The target is an S100 protein from a placental mammal, a member of a family of small, helical calcium-binding proteins. The site is a largely hydrophobic surface formed by several helices and a connecting loop, with charged residues around its rim.

Target sequence: MSTNKFPEELKSIFEKYAAKEGDPDQLSKEELKLLIQTEFPSLLKGPSTLDDLFQELDRNGDGEVSFEEFQVLVKKISQ

Starting binder, a 91-residue miniprotein: NNNKSKAERRKEARKEAFETLSQMQNMSPEEQVDQVEELVEKIIDDPEIRKNALEAIDEIREKAPQYSSRRVYTLLIFLLAFALILDEKAQ

At the start, the binder's fourth helix lay across target residues including Phe6, Leu10, Ile13, Phe40, Leu43 and Leu53. Its third helix ran beside the target loop from Phe40 to Lys45, and its first helix met the target's C-terminal end. All structures and outcomes here come from modelling, so they are plausible predictions that no measurement has verified. Every substitution was made in the binder, starting from the best design so far.

## Variant 1: Gln25→Leu + Leu75→Gln

The calculation disfavored Gln25→Leu + Leu75→Gln, and the starting design stayed. Binder Leu75 had rested against target Glu39 and Phe40, whereas glutamine made only a hydrogen bond to Glu39. Position 25 lost its faint contact with target Thr3 and Phe6. Giving up nonpolar contact with the Phe40 ring may have cost more than the hydrogen bond returned, though the two substitutions were not separated here.

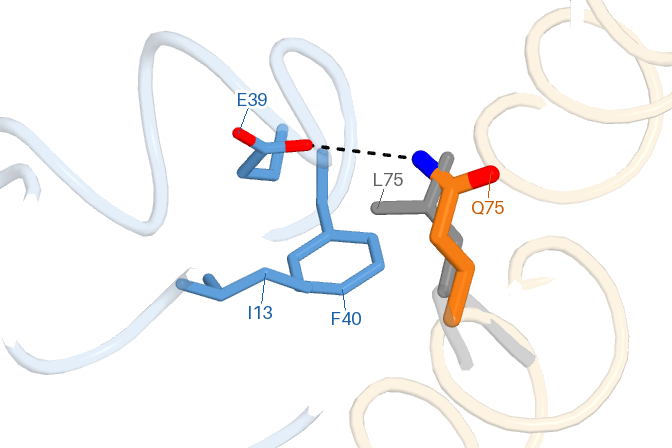
Leu75→Gln beside target Ile13, Glu39 and Phe40, with the old side chain in gray, the new one in orange and target residues in blue. Here and below, any dashes link polar atoms that lie close in one sampled model; a bond that most other predictions lack is treated as absent in the text.

## Variant 2: Glu59→His + Thr74→Val

Glu59→His + Thr74→Val was predicted to stabilize the complex and became the best design so far. Valine has threonine's shape with a methyl in place of the hydroxyl, which plausibly suited the greasy surroundings. It kept the contacts with target Glu9, Leu10 and Ile13 and added Phe6.

His59 stayed against target Pro41 but lacked glutamate's hydrogen bond to Ser42, which instead bonded to the backbone of binder Asn52 and Ala56. Binder Phe82 and Ile85 lost some packing. Either substitution could have supplied the gain.

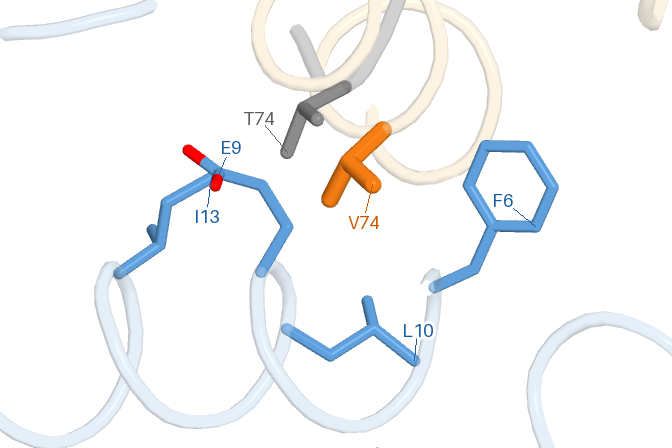
Thr74→Val among target Phe6, Glu9, Leu10 and Ile13.

## Variant 3: Phe78→Ile

Phe78→Ile was favored by the calculation and carried forward. Both side chains touched the same target residues: Leu10, Ile13, Phe40, Phe70 and Leu73. The contacts therefore did not explain the gain, although a smaller, branched hydrocarbon may have fitted this hydrophobic pocket more comfortably than a rigid ring.

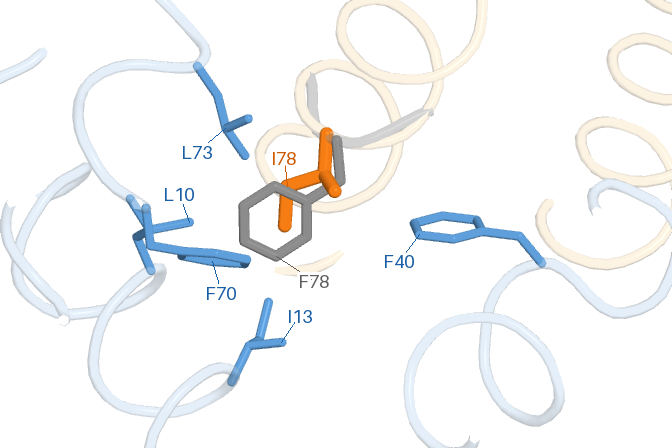
Phe78→Ile with target Leu10, Ile13, Phe40, Phe70 and Leu73.

## Variant 4: Phe18→Arg + Ile77→Thr

The model predicted that Phe18→Arg + Ile77→Thr would stabilize the complex, and both were kept. Binder Phe18 had by now been touching only target Ser78, while arginine extended along target Ile77, Ser78 and Gln79. A long side chain with a polar tip may suit that partly polar chain end. Binder Thr77 preserved isoleucine's contact with target Phe6, and binder Ile78 slipped away from target Leu73. The credit could not be divided between the two substitutions.

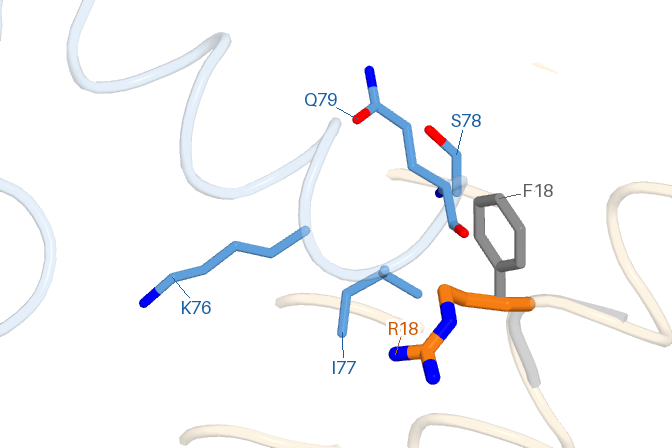
Phe18→Arg near target Lys76, Ile77, Ser78 and Gln79.

## Variant 5: Glu38→Arg

Glu38→Arg made no appreciable difference to the prediction and was not adopted. Neither side chain at this position on the binder's second helix made lasting contact with the target, which probably explains why even a charge reversal went unnoticed.

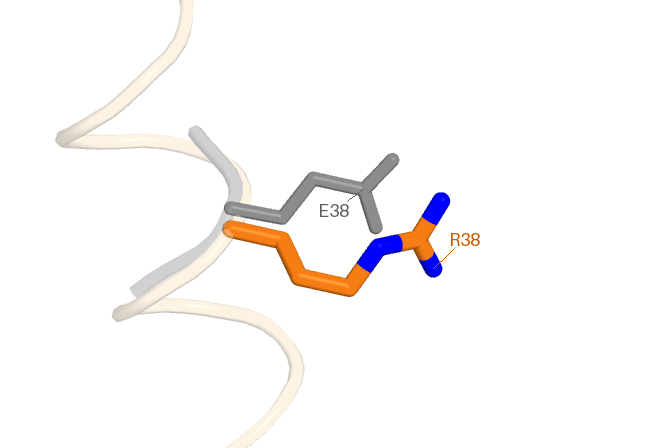
Glu38→Arg, with no target residue near enough to be drawn.

## Variant 6: Lys11→Ala

With Lys11→Ala, predicted stability was essentially unchanged, so lysine stayed. Both residues, on the binder's first helix, lay clear of the interface. Elsewhere, binder Asn26 gained a hydrogen bond to the backbone of target Met1 and binder Phe82 lost touch with target Leu73, to no net effect.

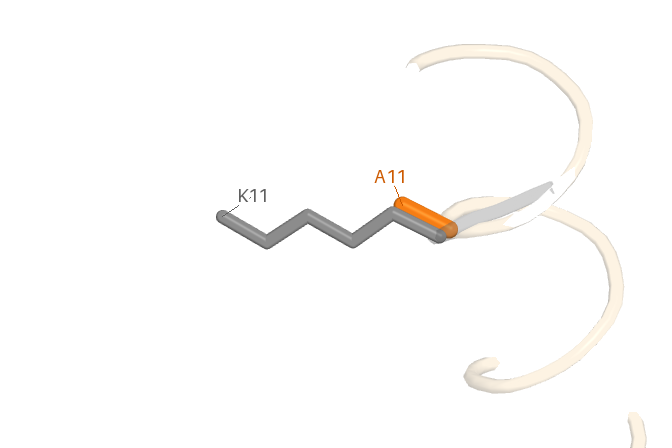
Lys11→Ala, with no target residue close enough to show.

## Variant 7: Ala56→Ile + His59→Asp

Ala56→Ile + His59→Asp was predicted to destabilize the complex and was dropped. Binder Ala56 had sat against target Phe40, and isoleucine reached Leu43 as well, but Asp59 only grazed the target Pro41 that histidine had covered. Binder Asn52 lost its backbone hydrogen bond to target Ser42 and its contact with Leu43, and binder Glu55 also left Ser42. Extra bulk at 56 may have pushed the helix off the loop, or the short, charged aspartate may have been a poor partner for proline.

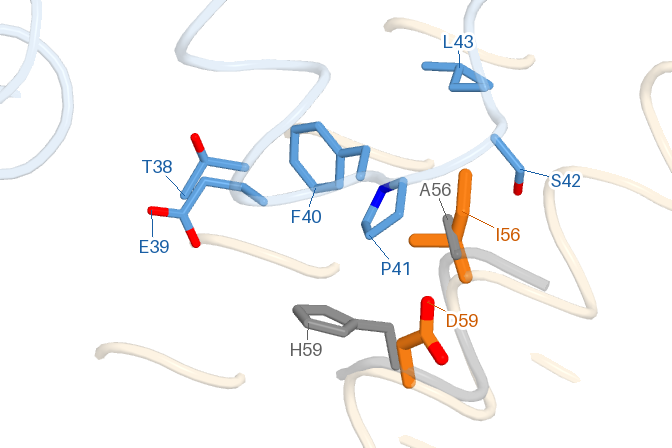
Ala56→Ile + His59→Asp along target residues Thr38 to Leu43.

## Variant 8: Lys63→Arg + Leu79→Gly

The calculation was indifferent to Lys63→Arg + Leu79→Gly, and neither was kept. Position 63 did not engage the target with either residue. Binder Leu79 had lain against target Phe40 and Leu43, while glycine scarcely reached Phe40, and binder Asn52 and Leu75 each lost packing too. Since glycine also tends to weaken helices, a penalty would have been reasonable, and the contacts did not explain its absence.

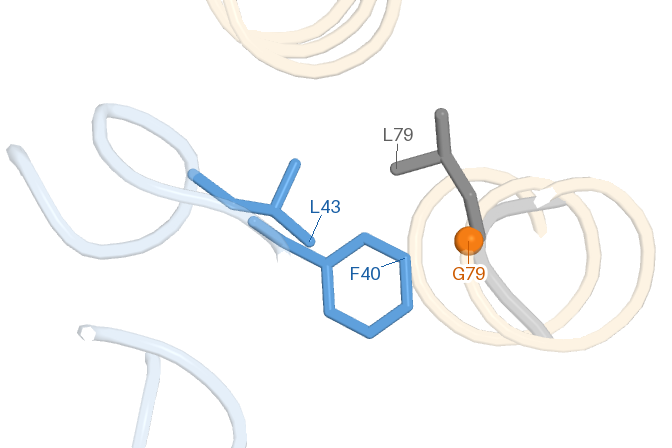
Leu79→Gly beside target Phe40 and Leu43.

## Variant 9: Lys15→Arg + Phe82→Leu

Lys15→Arg + Phe82→Leu came out about level with the best design so far, which was retained. Position 15 remained away from the target. Leucine at 82 lost target Phe70 but kept the ring's other partners, Ile36, Phe40, Leu43, Leu53 and Leu73. This pocket apparently needed no aromatic group as long as a sizeable hydrophobic one filled it.

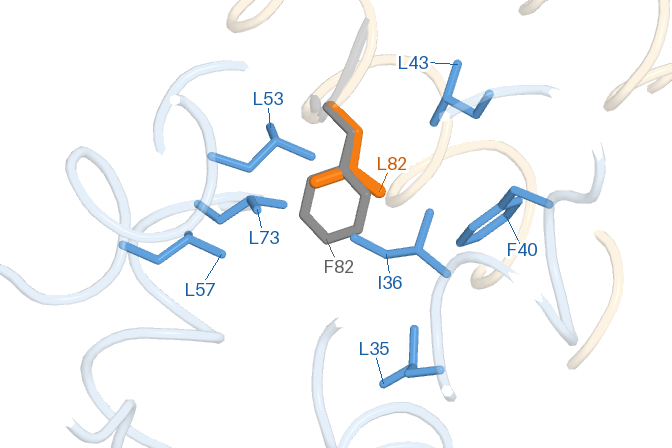
Phe82→Leu surrounded by target residues including Ile36, Phe40, Leu43, Leu53 and Leu73.

## Variant 10: Asn52→Tyr

Asn52→Tyr was neither favored nor disfavored, and asparagine remained. Tyrosine lay against target Leu43 and Lys45 as asparagine had, but the backbone hydrogen bond to Ser42 disappeared. The ring's broader surface may have offset that loss, or the bond may have been worth little.

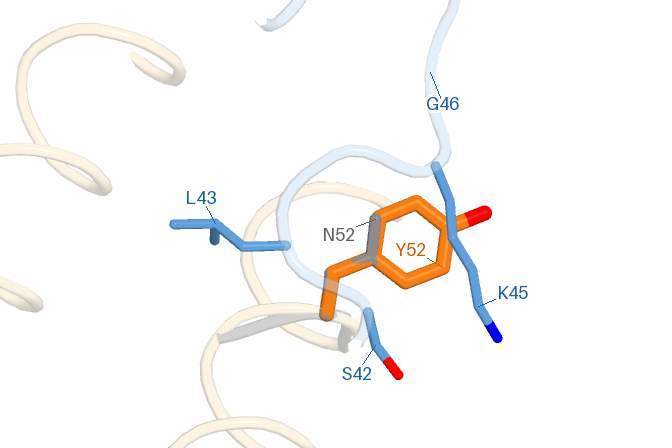
Asn52→Tyr near target Ser42, Leu43, Lys45 and Gly46.

## Variant 11: His59→Val

No real change in stability was predicted for His59→Val, so histidine was kept. Valine took over the contact with target Pro41, suggesting that covering the proline did not require a ring. Elsewhere, binder Gln25 gained a backbone hydrogen bond to target Met1 and binder Leu80 reached target Ile77, while binder Glu55 and Phe82 lost target Ser42 and Leu73, respectively.

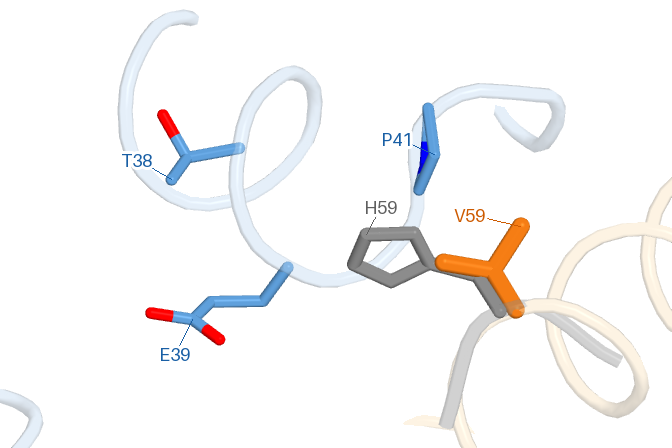
His59→Val near target Thr38, Glu39 and Pro41.

## Variant 12: Gln25→Leu

On its own, Gln25→Leu left the prediction about where it was and was set aside. Glutamine had brushed target Met1, and leucine settled against Thr3, both at the probably mobile N-terminus. This pointed to Leu75→Gln as the likelier culprit in variant 1, although the rest of the binder had changed since then.

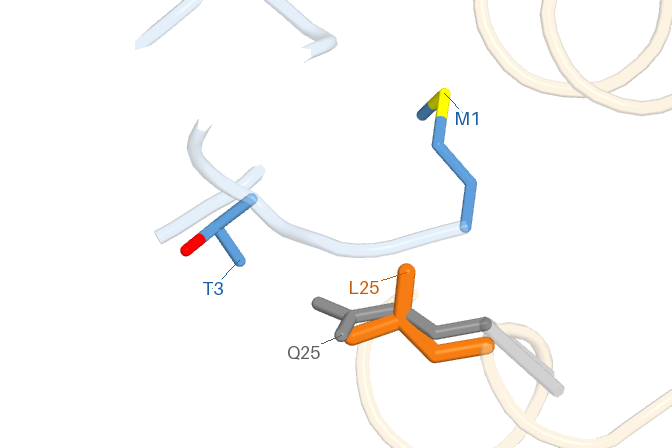
Gln25→Leu beside target Met1 and Thr3.

## Variant 13: Ala56→His

The calculation strongly disfavored Ala56→His, and alanine stayed. Histidine kept the contact with target Phe40, added Pro41 and formed a hydrogen bond to the backbone of Glu39. Its neighbors suffered, however: binder Asn52 lost its backbone bond to target Ser42, binder Ile60 left target Phe40, and binder Leu75 left target Ile13. Together with variant 7, this suggested that a large side chain here wedges the third helix away from the loop, whatever contacts it makes for itself.

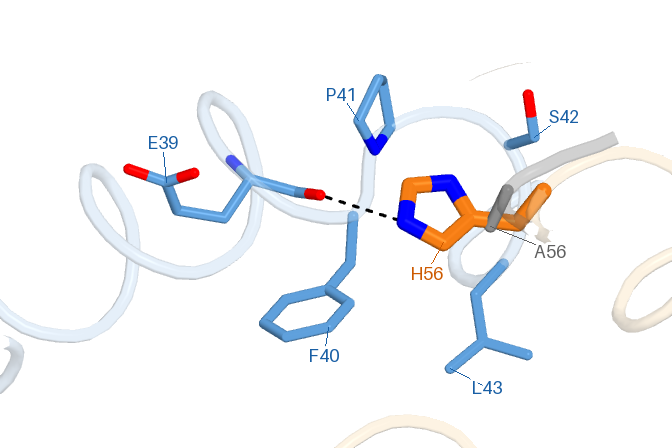
Ala56→His against target residues Glu39 to Leu43.

## Variant 14: Lys63→Arg + Arg70→Pro

Lys63→Arg + Arg70→Pro had little predicted effect and was not carried forward. Position 63 again made no lasting contact. Binder Arg70 had touched target Lys5 and Glu9, and proline touched Met1 and Lys5 instead, while binder Asn52 and Phe82 lost some packing. Proline was perhaps tolerated because this position lies near the start of the fourth helix, where it disrupts little.

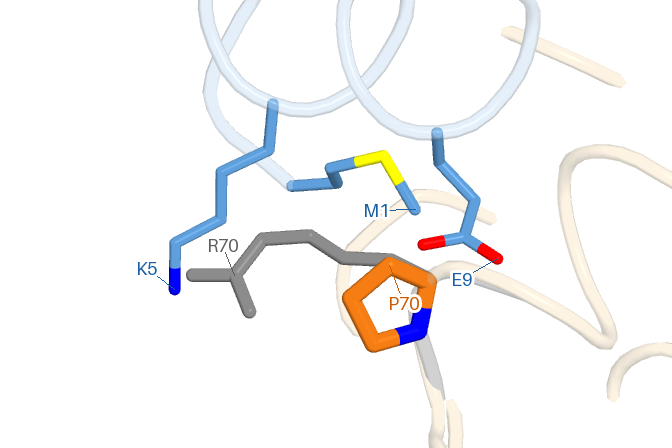
Arg70→Pro near target Met1, Lys5 and Glu9.

## Variant 15: Leu21→Trp + Tyr73→Arg

A less stable complex was predicted for Leu21→Trp + Tyr73→Arg, so both were discarded. Binder Tyr73 had leaned on target Phe6, which arginine hardly reached. Trp21 touched Phe6, kept leucine's contact with target Ser78 and hydrogen-bonded to its backbone, but gave up target Ile77. Binder Leu84 also lost target Ile77, while binder Thr77 gained it and binder Phe82 reached target Leu32. The cost may have come from losing tyrosine's aromatic contact, from accommodating tryptophan's bulk, or both.

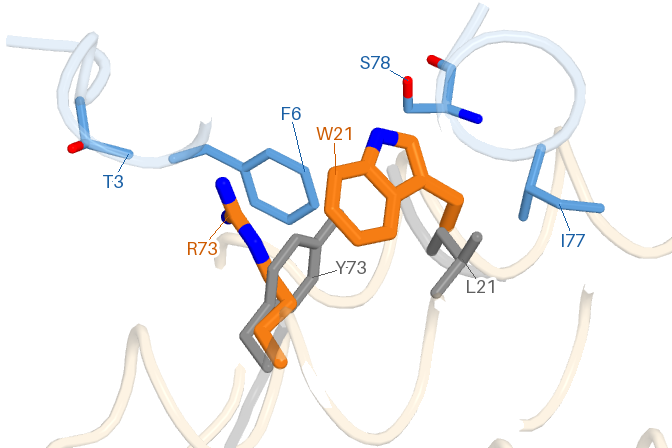
Leu21→Trp + Tyr73→Arg with target Thr3, Phe6, Ile77 and Ser78.

## Variant 16: Arg71→Lys + Leu79→Gln

Arg71→Lys + Leu79→Gln proved roughly neutral in the calculation and was not adopted. Lys71 still touched target Glu9 but lost arginine's salt bridge to it and lay near the like charge of target Lys16. Binder Gln79 kept target Phe40 and lost Leu43. Target Ser42 switched its hydrogen bond from binder Asn52 to Glu55, binder Lys89 gained packing against target Glu56, and binder Phe82 left target Leu73. The gains may have balanced the losses, and position 79 again appeared forgiving.

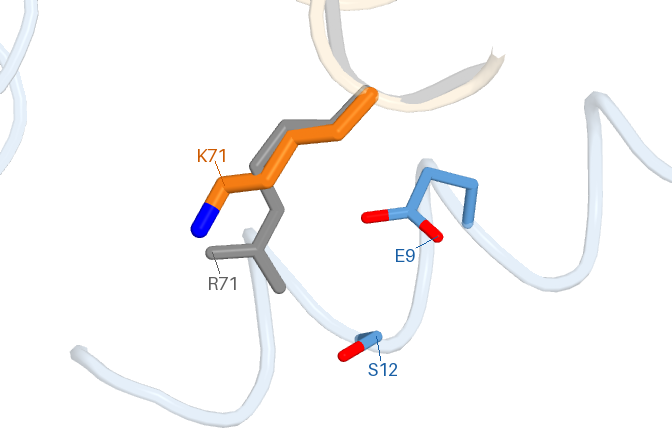
Arg71→Lys near target Glu9 and Ser12.

## The best design and what the target wants

The best design overall was variant 4, carrying Phe18→Arg + Glu59→His + Thr74→Val + Ile77→Thr + Phe78→Ile. The calculation favored it over the start by a wide margin and placed its interface with confidence.

Final binder: NNNKSKAERRKEARKEARETLSQMQNMSPEEQVDQVEELVEKIIDDPEIRKNALEAIDHIREKAPQYSSRRVYVLLTILLAFALILDEKAQ

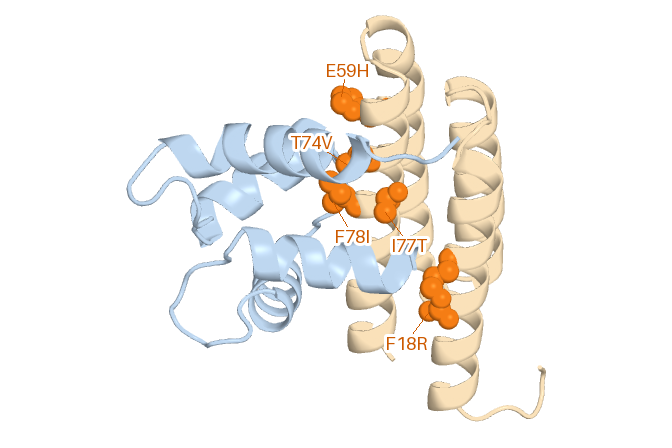
The whole final complex, with the target in pale blue, the binder in pale orange and the side chains that differ from the start as orange spheres.

The predictions favored a hydrophobic face on the binder's fourth helix, with Val74, Leu75, Ile78 and Phe82 covering the target surface from Phe6, Leu10 and Ile13 across to Phe40, Leu43 and Leu53. Binder Ile85 and Leu86 extended that face but were never varied. Fit seemed to matter more than size: isoleucine was preferred to phenylalanine at 78, and leucine did about as well as phenylalanine at 82.

Along the target loop, the predictions favored a small residue at binder position 56 and accepted histidine or valine at 59 against target Pro41. Toward the other side of the site, they favored Arg18 and Thr77 as a pair, with Leu21 and Tyr73 left in place. Binder positions 52, 70, 71 and 79 tolerated the changes tried, and substitutions at 11, 15, 25, 38 and 63 brought no predicted benefit.

The clearest thing to avoid was bulk at binder position 56. The calculation also disfavored variants with glutamine at 75, aspartate at 59, or tryptophan at 21 with arginine at 73, though none of these was tested alone. In several disfavored variants a new hydrogen bond appeared while packing was lost, so the predictions favored preserving the close nonpolar fit over adding polar contacts at its expense.